# A nanobody against a Piscirickettsia response regulator

A loop valine, touched by all three CDRs of the starting nanobody, marked the site on this target, the Piscirickettsia response regulator of citrate/malate metabolism. A strand edge and flanking helices completed the surface.

Target: MKTIIFIESDKDDAKVFQEVFNQSKTIDCKLLIEDNAEEVFQLLSNGVIEVDLLVLDMSQRKINPHCLLKKIKDDLKEDCPYILVMGESIAELSVESAYREGADCYLIKPEITSRYQEIIYHLENYLVEKKQIPAELNLIDQHKNIA

Starting nanobody: QVQLVESGGGSVQAGGSLRLSCAASGNISDIDTVGWFRQAPGKEREGVAALRLYHGRTYYADSVKGRFTVSLDNAKNTVYLQMNSLKPEDTALYYCAALRLEPVEDYRTYHYTVYWGQGTQVTVSA

Folding the sequences together gives this model.
């Protein structure tokens, strides 16, 4: 059983993600929905929770867990989840900052249901079928390809 | 509701041992993980050890590996932390925590609730 955690403080956006996830037919994945990034990261670092994929909405301006992402990568190593960040900005500095802090994927937070469906489809395929997230969805990959 | 009561704290000289207990009561059937945390004065709370009840897997902070052991007594609904080779830097208030997974309308979606005990003091003299 693979576990996705979605960290989202906006209850409406969390519900949309949950509803789209529940329409998926993949029984090998479960979803944890939480709203407190700092608490989740502490529990991950201390081994109290285990997840395979972490989706973090960074659109909140109050909490920026930059040091916590680095710490999780350092503490968990091979057991570290795949870390996907949803941001608001395509700016090179925002994408580069997320990558340097430990994100494996950065994408712009979806505004419509069909975009959530696409993202969740690829997340489940990554977890179950070992298929990479398409480079066209991951702004980190797009920035890496620039010489 | 889940209630957690820690016991077994006290004072000991460096190199000594203590065994902490965390007795759980209430609606405990859905507890996924029990963990031990500690907080020294002026510091943030940190995780020490955890036990996953379903698979029996254990986790230890690097600072306590090889010295501390977490275990479960199912008959008493009690989790233990055996602390050996204690050092002054192990001085802290030790908390038990229990993680309960609660379904959210669908069998595939959950959120967690963490229940905390009140803590038991451990003091290690040089």
């Amino acid at each position: 059983m693979k576990t996705i955690i979605f960290i989202e403080s906006d209850k409406d956006d969390a519900k949309v993600f949950q509803e789209v996830f529940n329409q998926s037919k993949t029984i090998d994945c479960k979803l944890l929905i939480e709203d407190n990034a700092e608490e989740v990261f502490q529990l991950l670092s201390n081994g109290v929770i285990e997840v395979d994929l972490l989706v973090l909405d960074m659109s909140q301006r109050k909490i920026n867990p930059h040091c916590l992402l680095k710490k999780i990568k350092d503490d968990l190593k091979e057991d570290c989840p795949y870390i996907l960040v949803m941001g608001e900005s395509i700016a090179e500095l925002s994408v580069e900052s997320a990558y340097r802090e430990g994100a494996d994927c950065y994408l712009i937070k979806p505004e419509i249901t069909s975009r959530y469906q696409e993202i969740i489809y690829h997340l489940e395929n990554y977890l179950v079928e070992k298929k990479q997230i398409p480079a066209e969805l991951n702004l980190i990959d797009q920035h890496k390809n620039i010489a | 509701q889940v209630q957690l009561v820690e016991s077994g704290g006290g004072s000991v000289q460096a190199g000594g041992s203590l065994r902490l207990s965390c007795a759980a009561s209430g609606n405990i059937s859905d507890i996924d993980t029990v963990g031990w945390f500690r907080q020294a004065p002026g510091k943030e709370r940190e995780g020490v050890a955890a036990l996953r009840l379903y698979h029996g897997r254990t986790y230890y902070a690097d600072s306590v590996k090889g010295r501390f052991t977490v275990s479960l007594d199912n008959a008493k609904n009690t989790v233990y932390l055996q602390m050996n080779s204690l050092k002054p830097e192990d001085t802290a208030l030790y908390y038990c925590a229990a993680l309960r997974l609660e379904p959210v309308e669908d069998y595939r979606t959950y959120h967690y609730t963490v229940y905390w005990g009140q803590g038991t003091q451990v003091t290690v003299s040089a």

All structures and binding changes were computed, and none was measured at the bench. Numbering is sequential along each chain rather than by an antibody scheme, and residues are the binder's unless marked as the target's.

## CDR3 and CDR1

The V104Y/T109Y variant's predicted binding fell far below that of the starting design, the first incumbent. In CDR3, the V104 backbone had hydrogen-bonded to target Q18, while T109 lay against target Q18, L31 and I33. Two tyrosines may have crowded this patch, but no reliable complex emerged to show it.

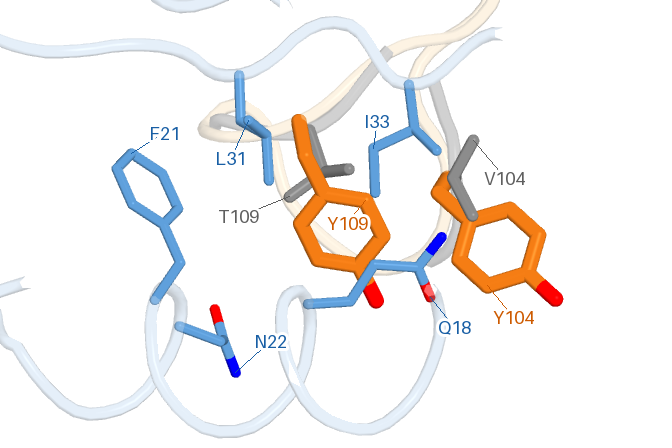
V104Y/T109Y beside target Q18, N22 and L31, with old side chains gray, new ones orange and target residues blue. In every panel, a dashed line is a polar contact in that particular model; some don't hold up in repeat predictions, and the text doesn't count them.

The modeled complex suggested that D32Y greatly tightened binding, and it became the incumbent. The CDR1 aspartate had made no lasting contact, and the tyrosine only grazed target K30, V48 and E50. Such light contacts did not explain the gain, though removing a negative charge near target E50 may have helped.

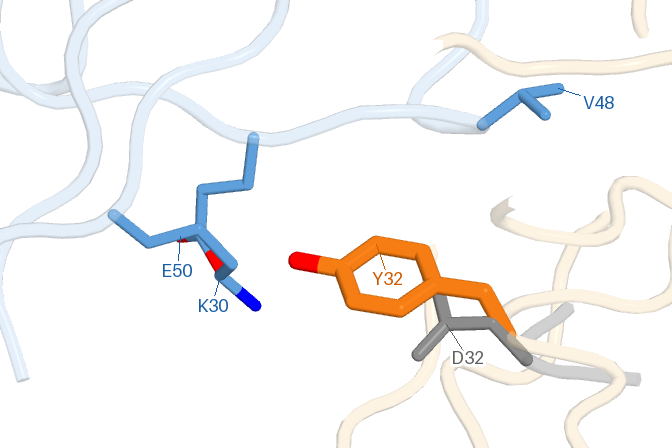
D32Y near target K30, V48 and E50.

## Along the strand edge

For this binder, Y54Q/H55L/L101F/Y112N was predicted to hinder binding severely. Of the four original residues, only Y112 was well engaged, resting on target E34, E39, V40 and L43. Losing its ring was a plausible cause, but the variant could not be placed reliably and no replacement was isolated.

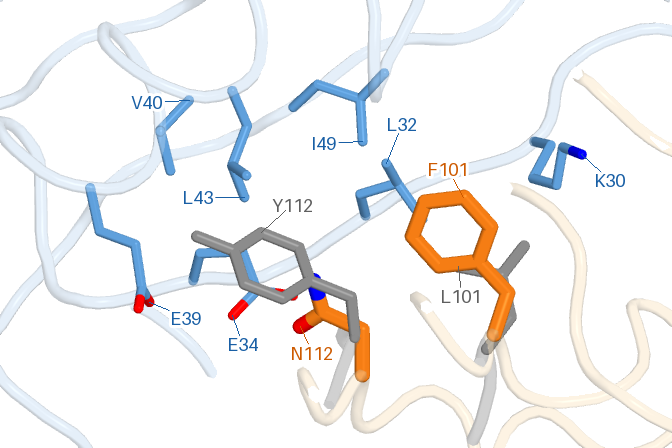
Y112N and L101F, overlaid on the earlier pose, with target K30, L32, E34 and L43.

Y32D/R108Y underperformed the incumbent by a wide margin in predicted binding. R108 had lain against target F21 and hydrogen-bonded to the backbone of target F21 and T26. Tyrosine leaned on target K25 instead, keeping the main-chain bond to target L31. The return of D32 could itself have explained much of the loss.

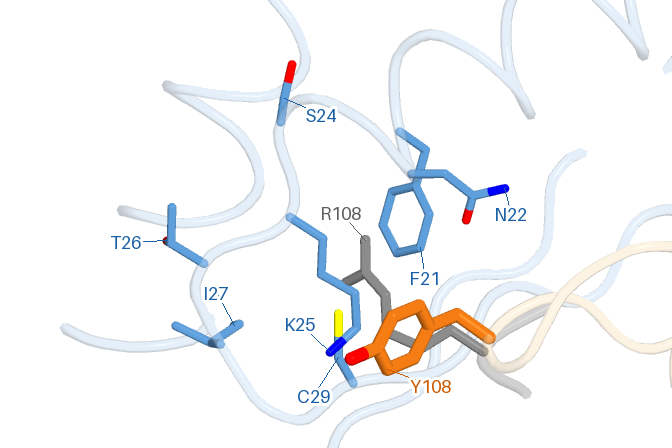
R108Y beside target F21, K25 and T26.

Modeling indicated that H111R/V114L tightened binding, and both CDR3 replacements were carried forward. Where histidine had only brushed the strand, arginine lay against target I33 and hydrogen-bonded to its backbone. The longer leucine settled onto target L43, which valine had scarcely reached. Either could have supplied the gain.

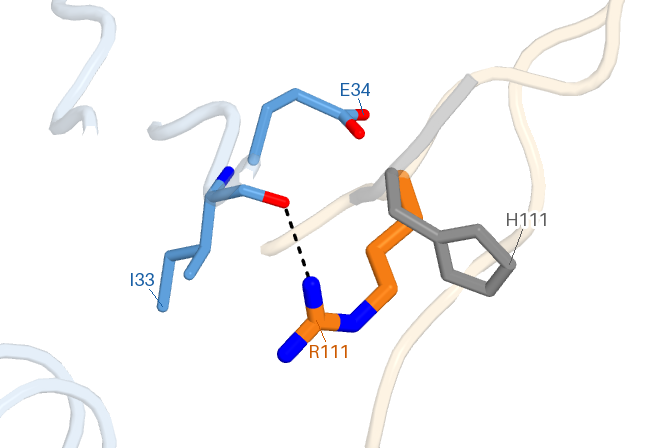
H111R beside target I33 and E34.

## CDR2 and the valine loop

R52Q/Y54K/Y59Q/Y112F was computed to hinder binding badly. Q52 lost arginine's salt bridge to target E50 and its bond to the target G47 backbone. Q59 lost a bond to the target S45 backbone, and F112 one to target E39. These polar losses may have added up.

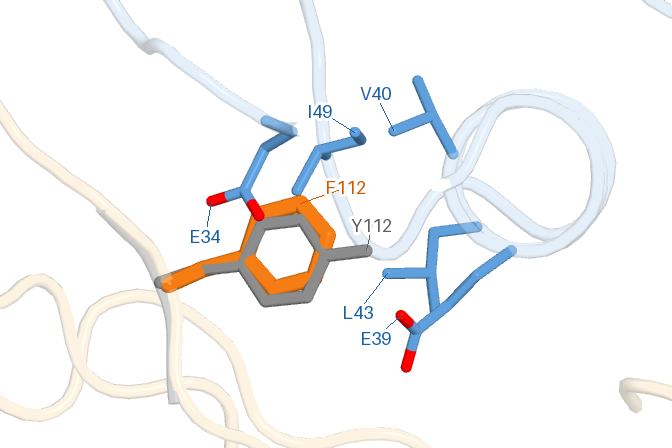
Y112F among target E34, E39, V40 and L43.

The Y59S/L99G variant's predicted binding trailed far behind the incumbent's. Y59 had covered target N46 and G47, and L99 in CDR3 had covered target V48 and I49. Shrinking both probably removed much of the grip on this loop, although the model found no dependable arrangement.

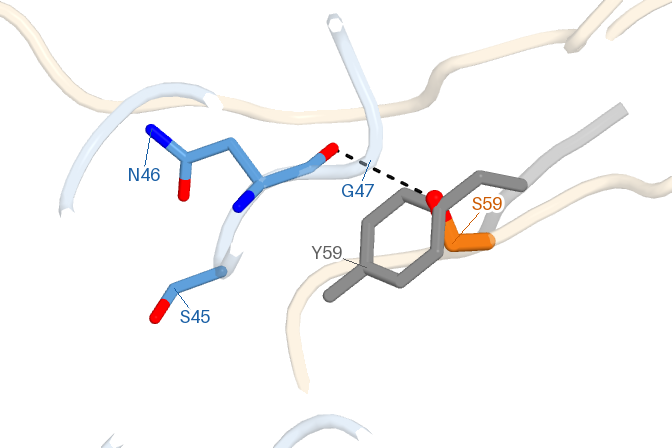
Y59S beside target S45, N46 and G47.

The modeled complex suggested that T33S/R52H left binding about unchanged, so the incumbent stayed. Serine preserved threonine's contacts with target V48. Histidine gave up the salt bridge but kept the bond to the target G47 backbone and rested against target I49 and E50. That salt bridge therefore seemed dispensable.

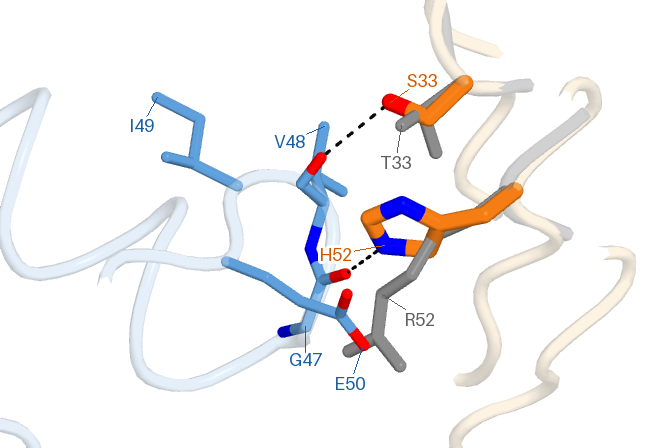
T33S/R52H along target G47, V48, I49 and E50.

## The helix face and the loop

T109Y alone was predicted to hinder binding strongly. The ring touched the same target residues that threonine had packed against, but the hydrogen bond to target N22 disappeared. Neighboring Y110 and R111 also lost their bonds to the target I33 backbone, suggesting that the extra bulk pried CDR3 off the strand.

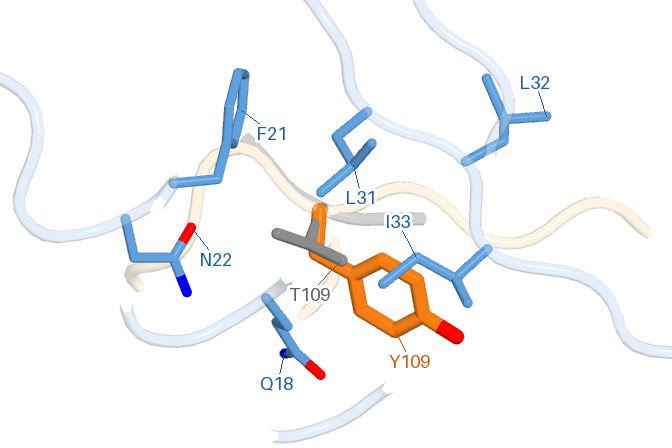
T109Y among target Q18, N22, L31 and I33.

R108T/Y112F greatly underperformed the incumbent in computed binding. Threonine bonded to target N22 but lost arginine's contacts with target F21 and S24. F112 retained only its contacts with target E34, and L114 left target L43. Both flanks of the paired strand appeared weakened.

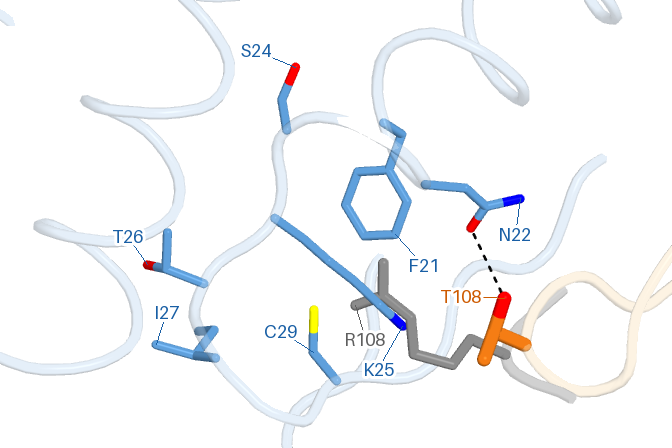
R108T near target F21, N22 and S24.

According to the model, R52K/L99N loosened binding sharply, and no trustworthy complex formed. Lysine kept arginine's charge, though not its hydrogen-bonding geometry, while asparagine put a polar group where leucine had met target V48 and I49. Since position 52 had tolerated histidine, the lost leucine was the likelier cause.

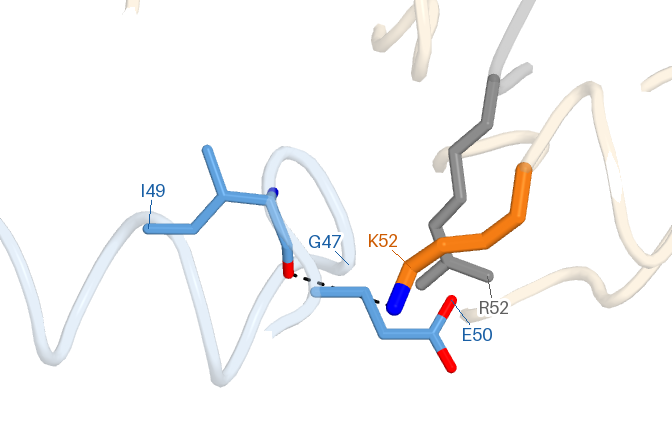
R52K beside target G47, I49 and E50.

R52Y/R108Y was expected to hinder binding. Y52 still bonded to the target G47 backbone, without the salt bridge. Y108 kept only the main-chain pairing with target L31, presumably because a phenol could not match arginine's several donors for backbone carbonyls.

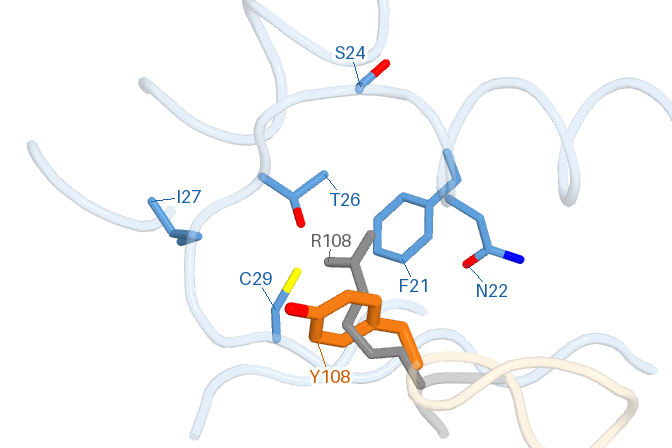
R108Y near target F21, S24 and T26.

## The rim and the CDR3 core

The Y32H/Y112F variant's predicted binding underperformed the incumbent's. Position 32 remained at the fringe of the interface. F112 kept tyrosine's packing but, lacking the hydroxyl, lost the hydrogen bond to target E39. That bond may have mattered, though Y112F was never tried alone.

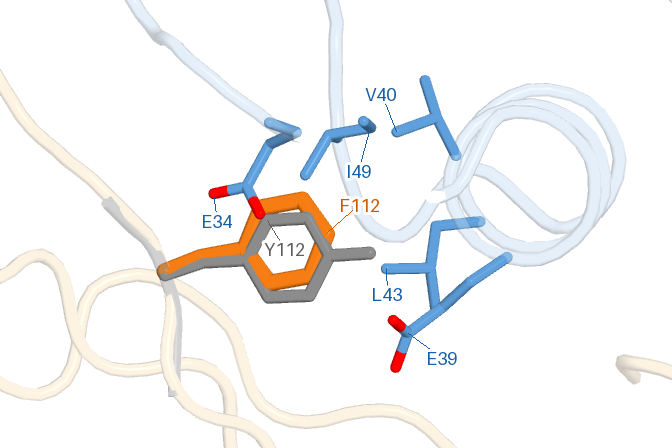
Y112F beside target E34, E39 and L43.

The modeled complex suggested that R52H/Y54D/Y107G/T109V tightened binding, and it became the incumbent. Valine, shaped like threonine but nonpolar, traded the target N22 bond and target I33 contact for packing against target F21. H52 behaved as before, and neither D54 nor G107 held a steady contact. A better hydrophobic fit at 109 was plausible, but the credit could not be divided.

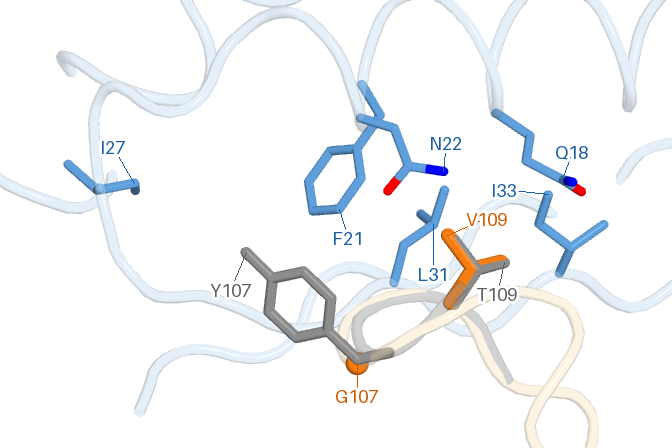
T109V and Y107G with target Q18, F21, N22 and L31.

For this binder, L99K/L101W/R108L/Y112H was predicted to hinder binding severely. It placed a charge where L99 had met target V48 and I49, removed R108's side-chain donors and shrank the ring at 112. With no reliable complex to inspect, each remained only a possible cause.

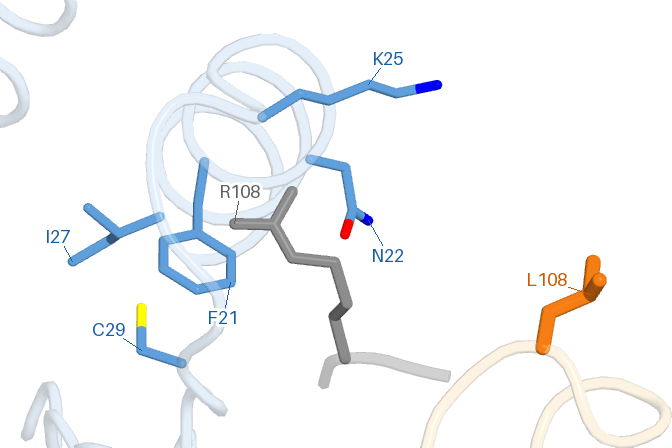
R108L, overlaid on the earlier pose, near target F21, N22 and K25.

## The whole interface

The best design carried D32Y/R52H/Y54D/Y107G/T109V/H111R/V114L. Its interface was modeled with confidence, and its predicted binding was far better than the starting nanobody's.

Final nanobody: QVQLVESGGGSVQAGGSLRLSCAASGNISDIYTVGWFRQAPGKEREGVAALHLDHGRTYYADSVKGRFTVSLDNAKNTVYLQMNSLKPEDTALYYCAALRLEPVEDGRVYRYTLYWGQGTQVTVSA

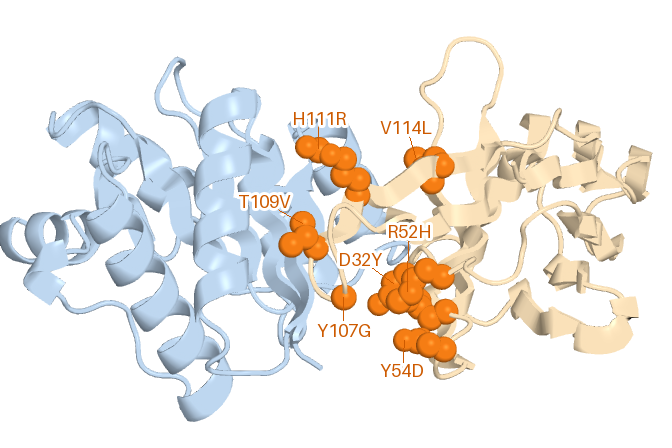
The final complex, with the target pale blue, the binder pale orange and side chains that differ from the start as orange spheres.

The predictions favored a CDR3 whose backbone, at 108, 110 and 112, paired with target L31, I33 and E34. They preferred arginine at 108 to reach the backbone around target F21, a compact valine or threonine at 109, and tyrosine at 112 to meet target E39, V40 and L43. R111 and L114 were favored as a pair.

At the loop around target V48, they favored hydrophobic L99, aromatic Y59, histidine or arginine at 52 to bond with target G47, and tyrosine over aspartate at 32. The clearest things to avoid were that aspartate and a bulky ring at 109. Every variant that replaced Y59, L99, R108 or Y112 also lost predicted binding, although always alongside other replacements.